Engineer: How does a binder grip a surface that mixes oily and aromatic side chains with amides and charges of both signs? That is the problem on chloroplast translation initiation factor IF-1, from green plants.

The target sequence is: MTTNKKENFKQNGLKLKGVVKQCLSNGMFYVKLENNFQVLAHLSGKIRRNSIRILLGDNVIVELSPYDLSRGRILYRLNQKKK

The starting minibinder, 94 residues long, is: EKLIKNKIEVKDENGKKTDITVTLLMQKKGKRYNIIIAAAIKNGKKKVSKTLMSEGLTEKEKKKVIKKFLKKVIKLLKKLGVKVKLKDLEKALQ

In silico complex, binder last:
């Protein structure tokens, strides 16, 4: 029997694709994930060190905190060809 | 949407403090549930976590998926020298 369930049992935090829905101060963002959950995410140190700007509507990869699933960390900005 | 988050503090077989944080994020859509469940374990300097996402679950399937996940957490804890009863983990998510 074929199902479309997504079951990830990983030692690292769960990573989901999402869209930035609101930019807040202090490098915080509301991100709507591919599973329709919304989380409060901050920028990873890598994004900060590389001076990557995250803007409203950007596609991102968010790592969820296993200590608080309503919170996450933006790891990557996904490919965008044009601004 | 409902978020449950609880921490259980226990000691391992050597008396070392162990923190177990369990969290469940749950969304009901019609008669179906989407969940994300995680367990984060801190035993001294050791940190291990497991996270599961499952979507489109009936109420019966949701209960089974949570129980199965917690049983896997129990096995992981045993490998770390930590004994925790399934009922204690289940109570932490209620």
């Amino acid at each position: 029997m074929t199902t479309n369930k997504k079951e990830n049992f990983k030692q690292n935090g769960l990573k989901l694709k999402g869209v930035v829905k609101q930019c807040l101060s202090n490098g915080m963002f509301y991100v709507k994930l591919e599973n329709n959950f919304q989380v409060l995410a901050h920028l990873s140190g890598k994004i900060r060190r590389n001076s990557i700007r995250i803007l409203l509507g950007d596609n991102v990869i968010v790592e969820l905190s296993p200590y608080d699933l309503s919170r996450g960390r933006i790891l990557y900005r996904l490919n965008q060809k044009k601004k | 949407e409902k978020l449950i988050k609880n921490k259980i503090e226990v000691k391992d077989e050597n008396g070392k403090k162990t923190d177990i944080t369990v969290t469940l994020l749950m969304q009901k859509k019609g008669k179906r549930y989407n969940i994300i469940i995680a367990a984060a374990i801190k035993n001294g300097k050791k940190k291990v976590s497991k996270t599961l996402m499952s979507e489109g679950l009936t109420e019966k399937e949701k209960k089974k998926v949570i129980k199965k996940f917690l049983k896997k957490v129990i096995k992981l804890l045993k490998k770390l020298g930590v004994k925790v009863k399934l009922k204690d983990l289940e109570k932490a998510l209620q």

Analyst: It begins with its strands and a helix set against the site. All structures and effects here come from computational prediction, with nothing measured in a lab. Each candidate mutates the best binder so far, the incumbent, and is compared with it.

Engineer: Characterise the outcome of M53→E with K68→R. M53, in strand 4, rests on target L14, L16 and N35, while K68, in the helix, has no steady partner.

Analyst: Predicted binding improves, making this the incumbent. E53 hydrogen-bonds to target N8 and N35 and pairs backbones with N8, while R68 forms a salt bridge with target E7. These polar links probably outweigh the lost contact with target L16, though neither mutation can be credited alone.

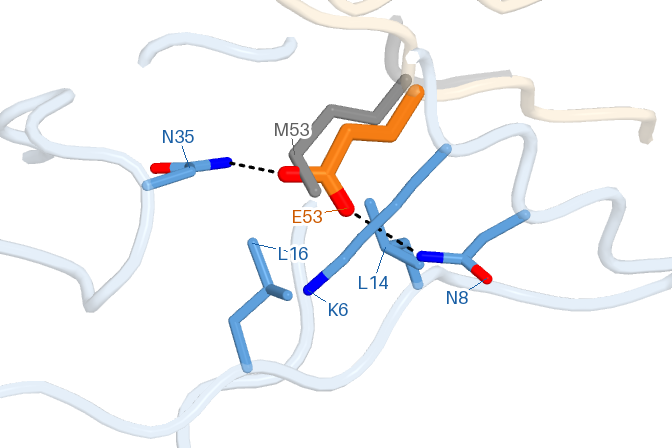
M53→E near target N8, L14, L16 and N35, with the old side chain gray, the new one orange and target residues blue. Each close-up shows one of several predicted models, with close polar atoms joined by dashes; the description keeps to bonds found in a majority of the models.

Engineer: Does a candidate with K47→I, E53→R and S54→D gain or lose affinity? Along strand 4, K47 grazes target Y67, E53 holds target N8 and N35, and S54 skims target K5, K6 and E7.

Analyst: It loses predicted affinity, so the incumbent stays. R53 bridges to target E34 and D54 touches target K5, while I47 changes little. The hydrogen bonds to target N8 and N35 vanish, along with contacts elsewhere, which may cost more than the salt bridge returns.

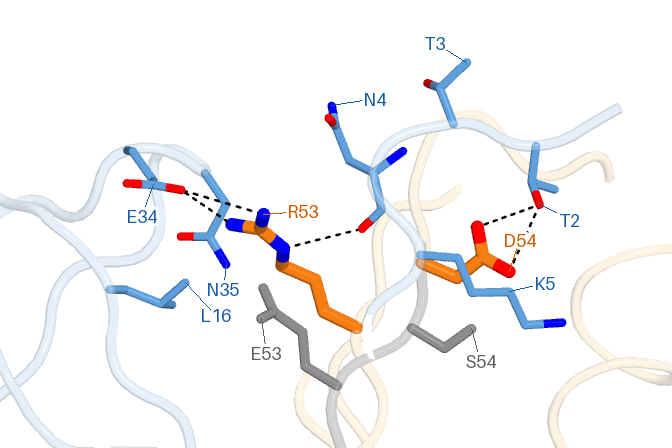
E53→R and S54→D near target K5, L16, E34 and N35.

Engineer: How does E1→Q fare against the incumbent? This loop residue lies on target F37 and hydrogen-bonds to the backbone of target Q38.

Analyst: It fares better in the prediction and is carried forward. Q1 keeps the same contacts, and binder K50 loosens from target F9, so the contacts don't explain the gain. A neutral amide may be easier than a charge to place beside an aromatic ring.

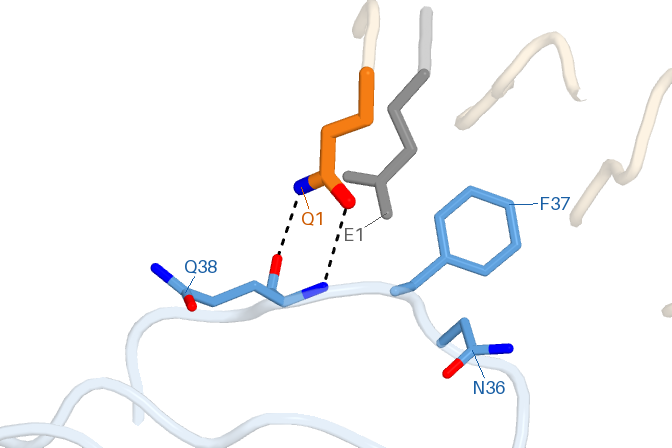
E1→Q beside target N36, F37 and Q38.

Engineer: Does K50→R with T51→S bring stronger binding? In strand 4, K50 now only brushes target F9, and T51 sits against target L14.

Analyst: No, computed binding roughly matches the incumbent, which stays. R50 lies against target F9 and Q11, while S51 pairs backbones with target K10 but leaves L14. The gains and the loss may cancel.

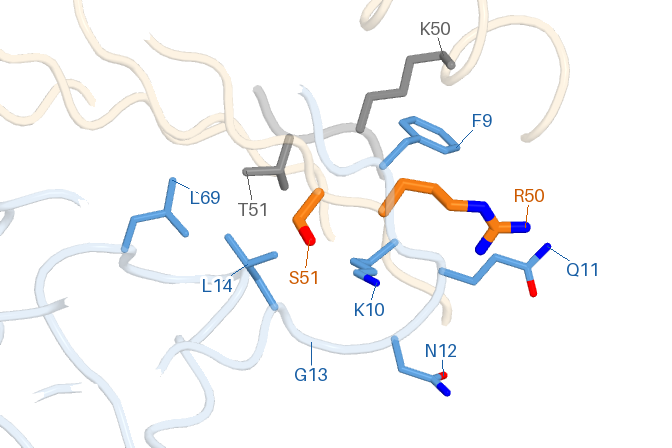
T51→S and K50→R with target F9, K10, Q11 and L14.

Engineer: Could Q1→P, A40→L and E53→K weaken the interaction? Q1 touches target F37 and Q38, and A40, in strand 3, meets target P66 and Y67. In this incumbent, E53 bridges to target K6 and hydrogen-bonds to target N35.

Analyst: Yes, the predicted weakening is large, and the candidate is dropped. No reliable bound arrangement emerges, so its contacts are unknown. Leucine might crowd the target loop, and lysine might repel target K6.

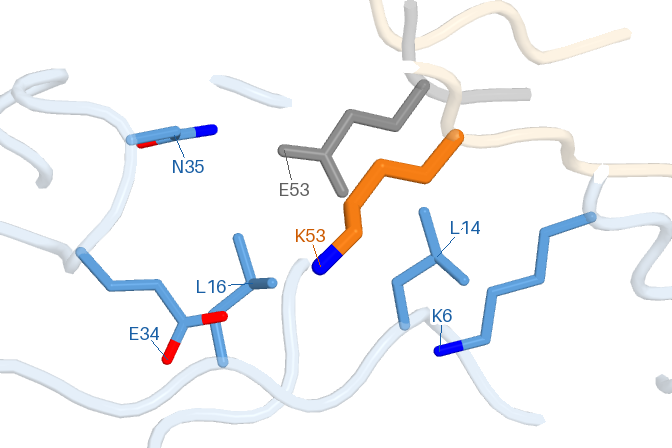
E53→K near target K6, E34 and N35.

Engineer: What is the outcome of Q1→H, T21→N and S49→W? Q1 holds target F37 and Q38, T21 in strand 2 touches target Y67, and S49 in strand 4 touches target P66.

Analyst: Predicted binding is greatly impaired, and the incumbent stays. H1 and N21 keep their aromatic neighbours, and W49 adds contacts with target Q11 and N12. However, position 1 loses its hydrogen bond to target Q38, as does binder Q27 to target N36. The bulky tryptophan may shift the sheet, but its effect isn't isolated.

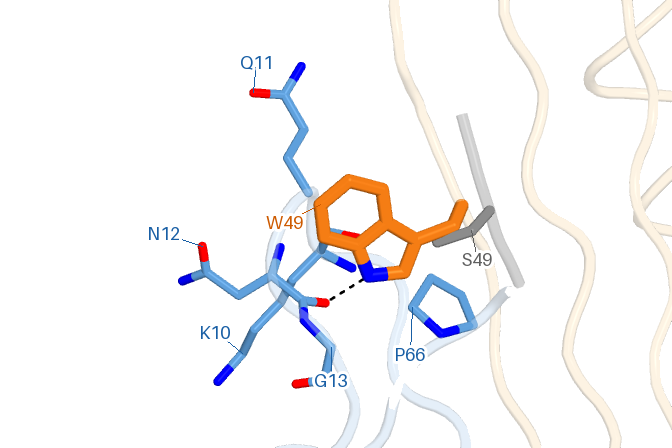
S49→W among target Q11, N12 and P66.

Engineer: Is affinity gained or lost with I36→K, E53→T and S54→Y? I36, in strand 3, nestles against target L14, F37 and L69. E53 engages target K6 and N35, and S54 has no lasting contact.

Analyst: Much predicted affinity is lost, so none is kept. The binder cannot be placed with confidence. Burying a lysine among hydrophobic side chains is a plausible cause, as is removing the E53 salt bridge.

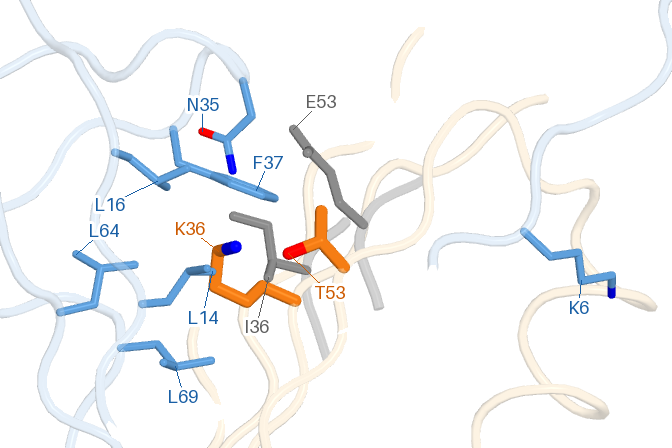
I36→K and E53→T with target K6, L14, N35, F37 and L69.

Engineer: How does K72→Y compare? In the incumbent, this helix lysine has no consistent contact with the target.

Analyst: It fares about equally in the model and isn't adopted. Y72 reaches target F9, but an added aromatic contact there apparently offers little.

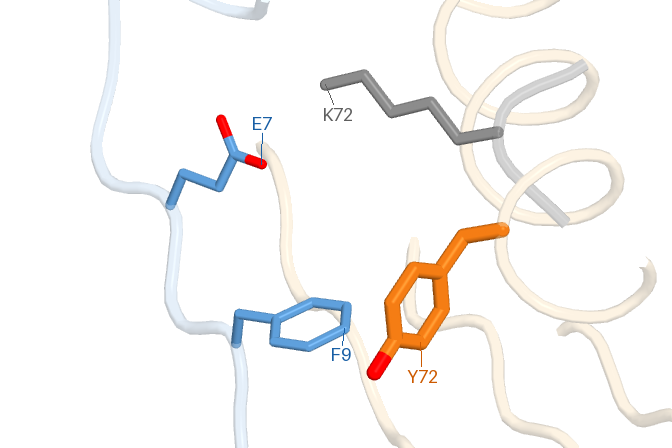
K72→Y near target E7 and F9.

Engineer: Do Q27→E, A38→L and A40→R strengthen binding? Q27, in strand 2, touches target F37 and hydrogen-bonds to the backbone of target N36. In strand 3, A38 meets target P66 and L69, and A40 meets target P66 and Y67.

Analyst: No, predicted binding weakens sharply, leaving no trustworthy complex, and the incumbent stands. The alanines probably let the sheet lie close to the target loop, where longer side chains would collide, though Q27→E may contribute.

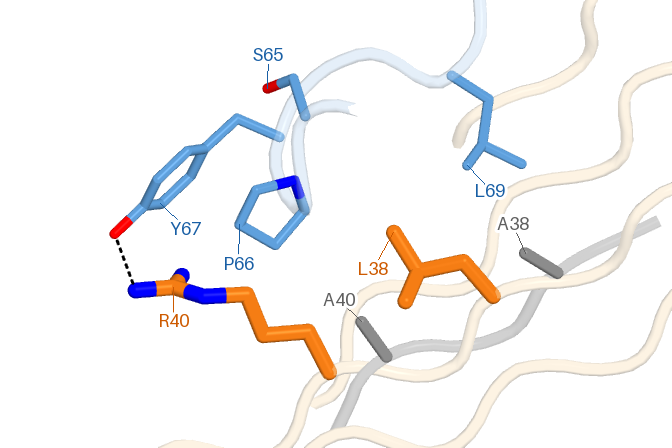
A38→L and A40→R facing target P66, Y67 and L69.

Engineer: Could S49→A with K50→S weaken the interaction? S49 rests on target P66, and K50 grazes target F9.

Analyst: Unlikely; it is expected to stay similar, and the incumbent remains. A49 keeps target P66 and pairs backbones with target F9 and K10, as S50 does with target N8. Binder K47 and L76 also reach target Q11 and F9, respectively. Why these additions bring no gain is unclear.

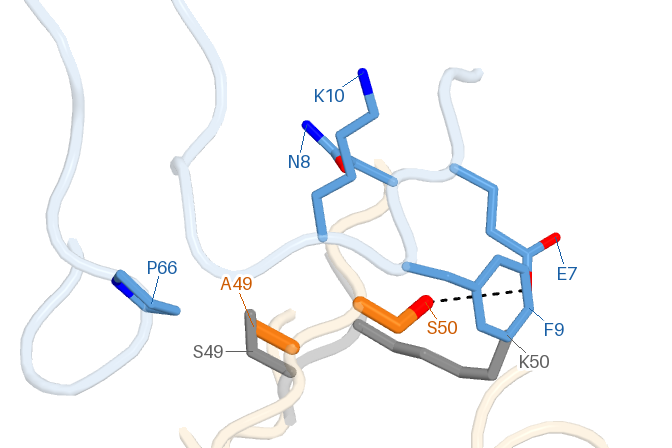
S49→A and K50→S alongside target N8, F9, K10 and P66.

Engineer: Characterise L3→R, K50→D and E53→D. L3, in strand 1, touches target S70, K50 brushes target F9, and E53 engages target K6 and N35.

Analyst: Modelled binding is severely impaired, and the candidate is discarded. R3 bridges to target D68, but binder K5 loses its own bridge there. D50 finds no stable partner, and D53 only touches target L14. Aspartate may be too short for the links glutamate makes, and R3 may displace binder K5.

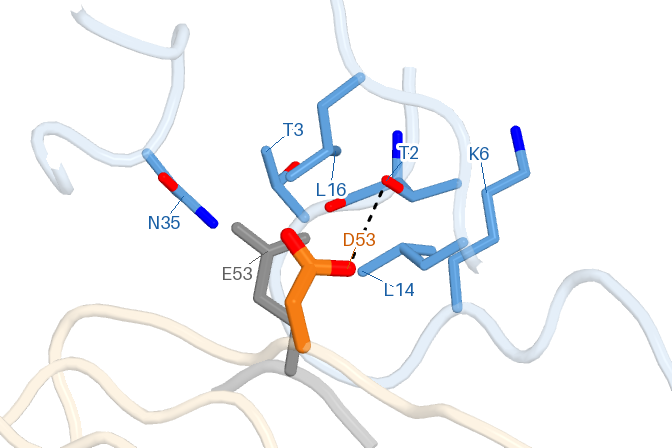
E53→D near target K6, L14 and N35.

Engineer: Does K5→E with K50→E gain or lose affinity? Binder K5, in strand 1, forms that salt bridge with target D68, and K50 skims target F9.

Analyst: It loses a great deal of predicted affinity and isn't kept. E50 lies against target F9, while E5 puts a negative charge beside target D68. Turning attraction into repulsion is the likeliest cause, although E50 could share the blame.

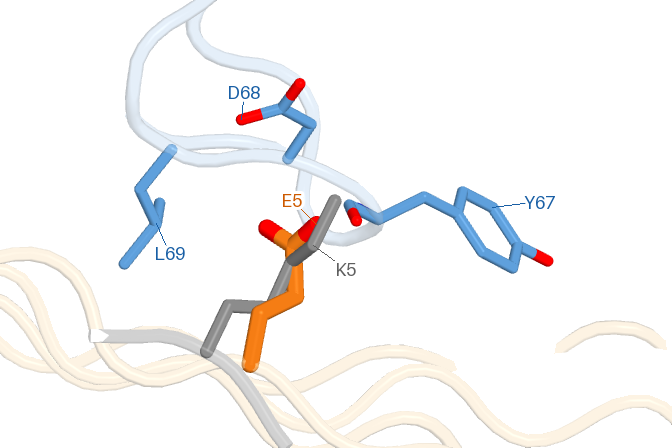
K5→E beside target Y67, D68 and L69.

Engineer: How do K50→L, E55→W and G56→D fare? All sit in strand 4, where K50 has only its glancing contact with target F9 and the others have no regular partner.

Analyst: They fare better in the prediction, giving a new incumbent. L50 lies on target F9 and Q11. W55 rests against target K6 and E7 and pairs backbones with K6, to which the D56 backbone also hydrogen-bonds. Binder I36 and V48 gain target L64 and Q11, respectively. Longer strand pairing and added packing probably help, despite binder R32 now sitting near the like charge of target K6.

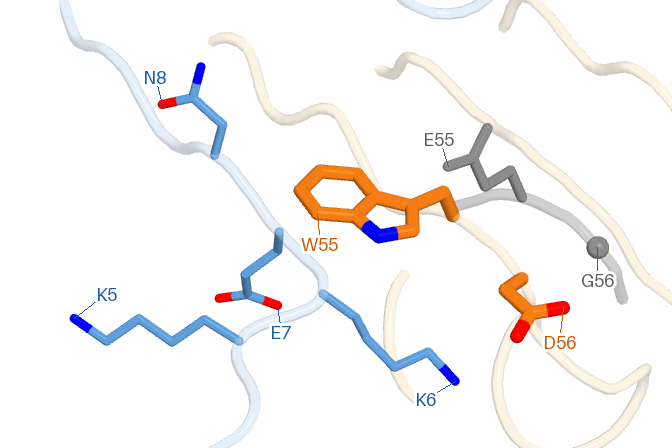
E55→W and G56→D along target K5, K6, E7 and N8.

Engineer: Does L25→K with L50→I give stronger binding? L25, in strand 2, presses on target F37 and L69, and L50 on target F9 and Q11.

Analyst: No, computed binding is far weaker, so the incumbent holds. Both positions keep their neighbours, and K25 hydrogen-bonds to the backbone of target Q38. But binder Q1 loses its bond there, and binder T23 loses one to the backbone of target L69. A charge on this hydrophobic patch is probably costly, though I50 isn't tested alone.

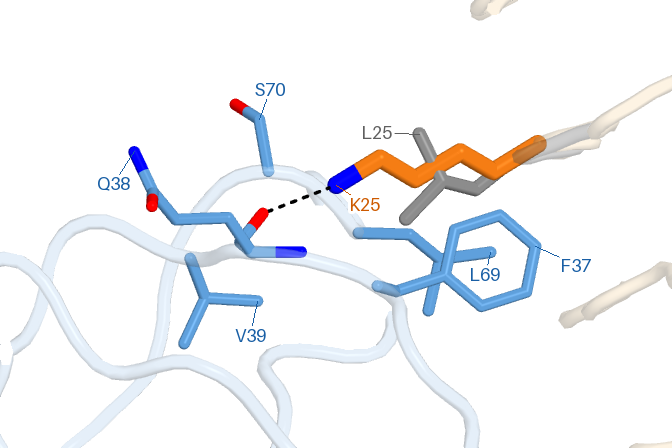
L25→K against target F37, Q38 and L69.

Engineer: Could L52→F weaken the interaction? This strand 4 leucine contacts target E7 and F9.

Analyst: Yes, it is predicted to, and leucine stays. F52 keeps the same partners, but binder V48 loses target Q11. The larger ring may nudge the paired strands out of position.

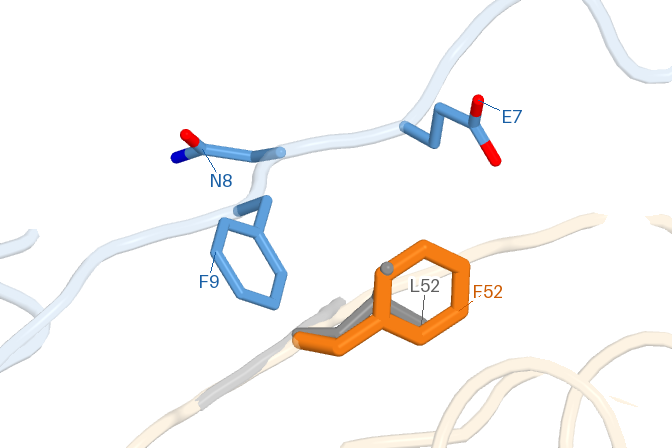
L52→F beside target E7, N8 and F9.

Engineer: What is the outcome of V48→I, at the strand 4 valine that touches target Q11?

Analyst: Predicted binding is essentially unchanged, so valine stays. I48 also touches target Q11, and its extra carbon seems to add nothing.

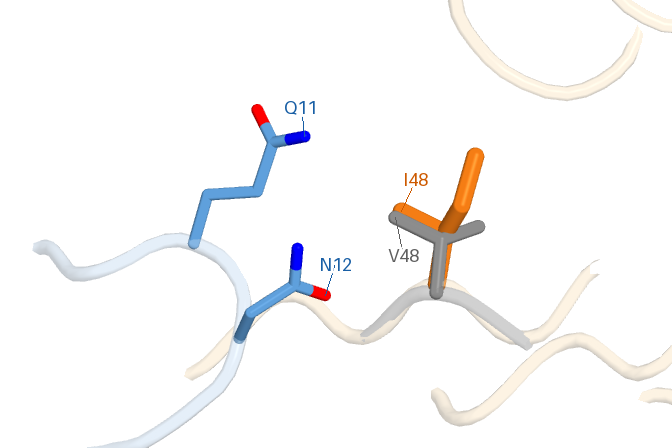
V48→I next to target Q11 and N12.

Engineer: Do R32→P, I36→M and A38→D gain or lose affinity? In strand 3, R32 sits near target K6, I36 contacts target F37, L64 and L69, and A38 meets target P66 and L69.

Analyst: Predicted affinity falls steeply, and the incumbent stays. P32 removes the like-charge pairing, but M36 leaves target L69, and D38 sets a charge against target P66 and L69. Binder K5 loses its salt bridge and T23 its hydrogen bond, though Q27 gains packing against target N36. Burying aspartate could be responsible, as could distorting the strand with proline.

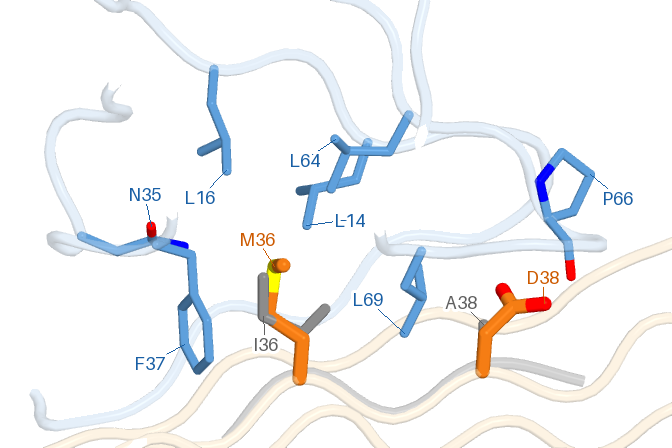
I36→M and A38→D among target F37, L64, P66 and L69.

Engineer: Which design is best overall?

Analyst: The one carrying E1→Q, K50→L, M53→E, E55→W, G56→D and K68→R. It is predicted to bind far better than the start, with a confidently modelled interface.

Its sequence is: QKLIKNKIEVKDENGKKTDITVTLLMQKKGKRYNIIIAAAIKNGKKKVSLTLESWDLTEKEKKKVIKRFLKKVIKLLKKLGVKVKLKDLEKALQ

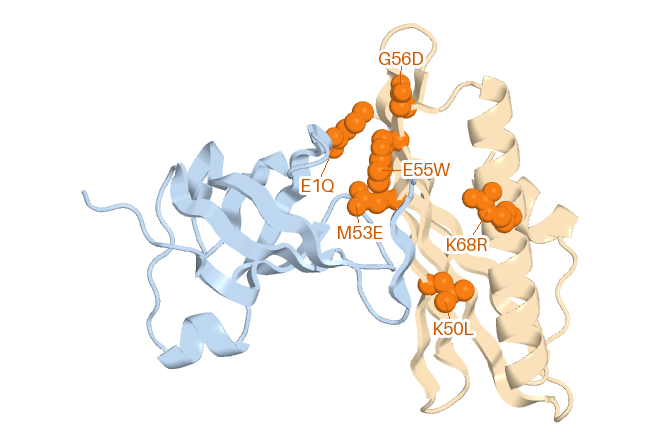
The whole final complex, with the target pale blue, the binder pale orange and side chains that differ from the start as orange spheres.

Engineer: What does this target want from a binder?

Analyst: The predictions favor an uncharged face against target F37, L64, P66, Y67 and L69, with hydrophobic side chains at binder 25 and 36 and small alanines at 38 and 40. Around it, binder Q1 and Q27 offer amides to the target backbone, while positive residues at binder 5 and 68 meet target D68 and E7.

They also favor strand 4 pairing along target K6 to N12, with leucine at binder 52, glutamate at 53 reaching target N8 and N35, and the combination of L50, W55 and D56. Binder positions 48 and 72 tolerate the substitutions tried.

Most of this evidence comes from grouped mutations, but it argues against charges at binder 25, 36 or 38, bulk at 38, 40 or 49, phenylalanine at 52, replacing E53, and an acid facing target D68.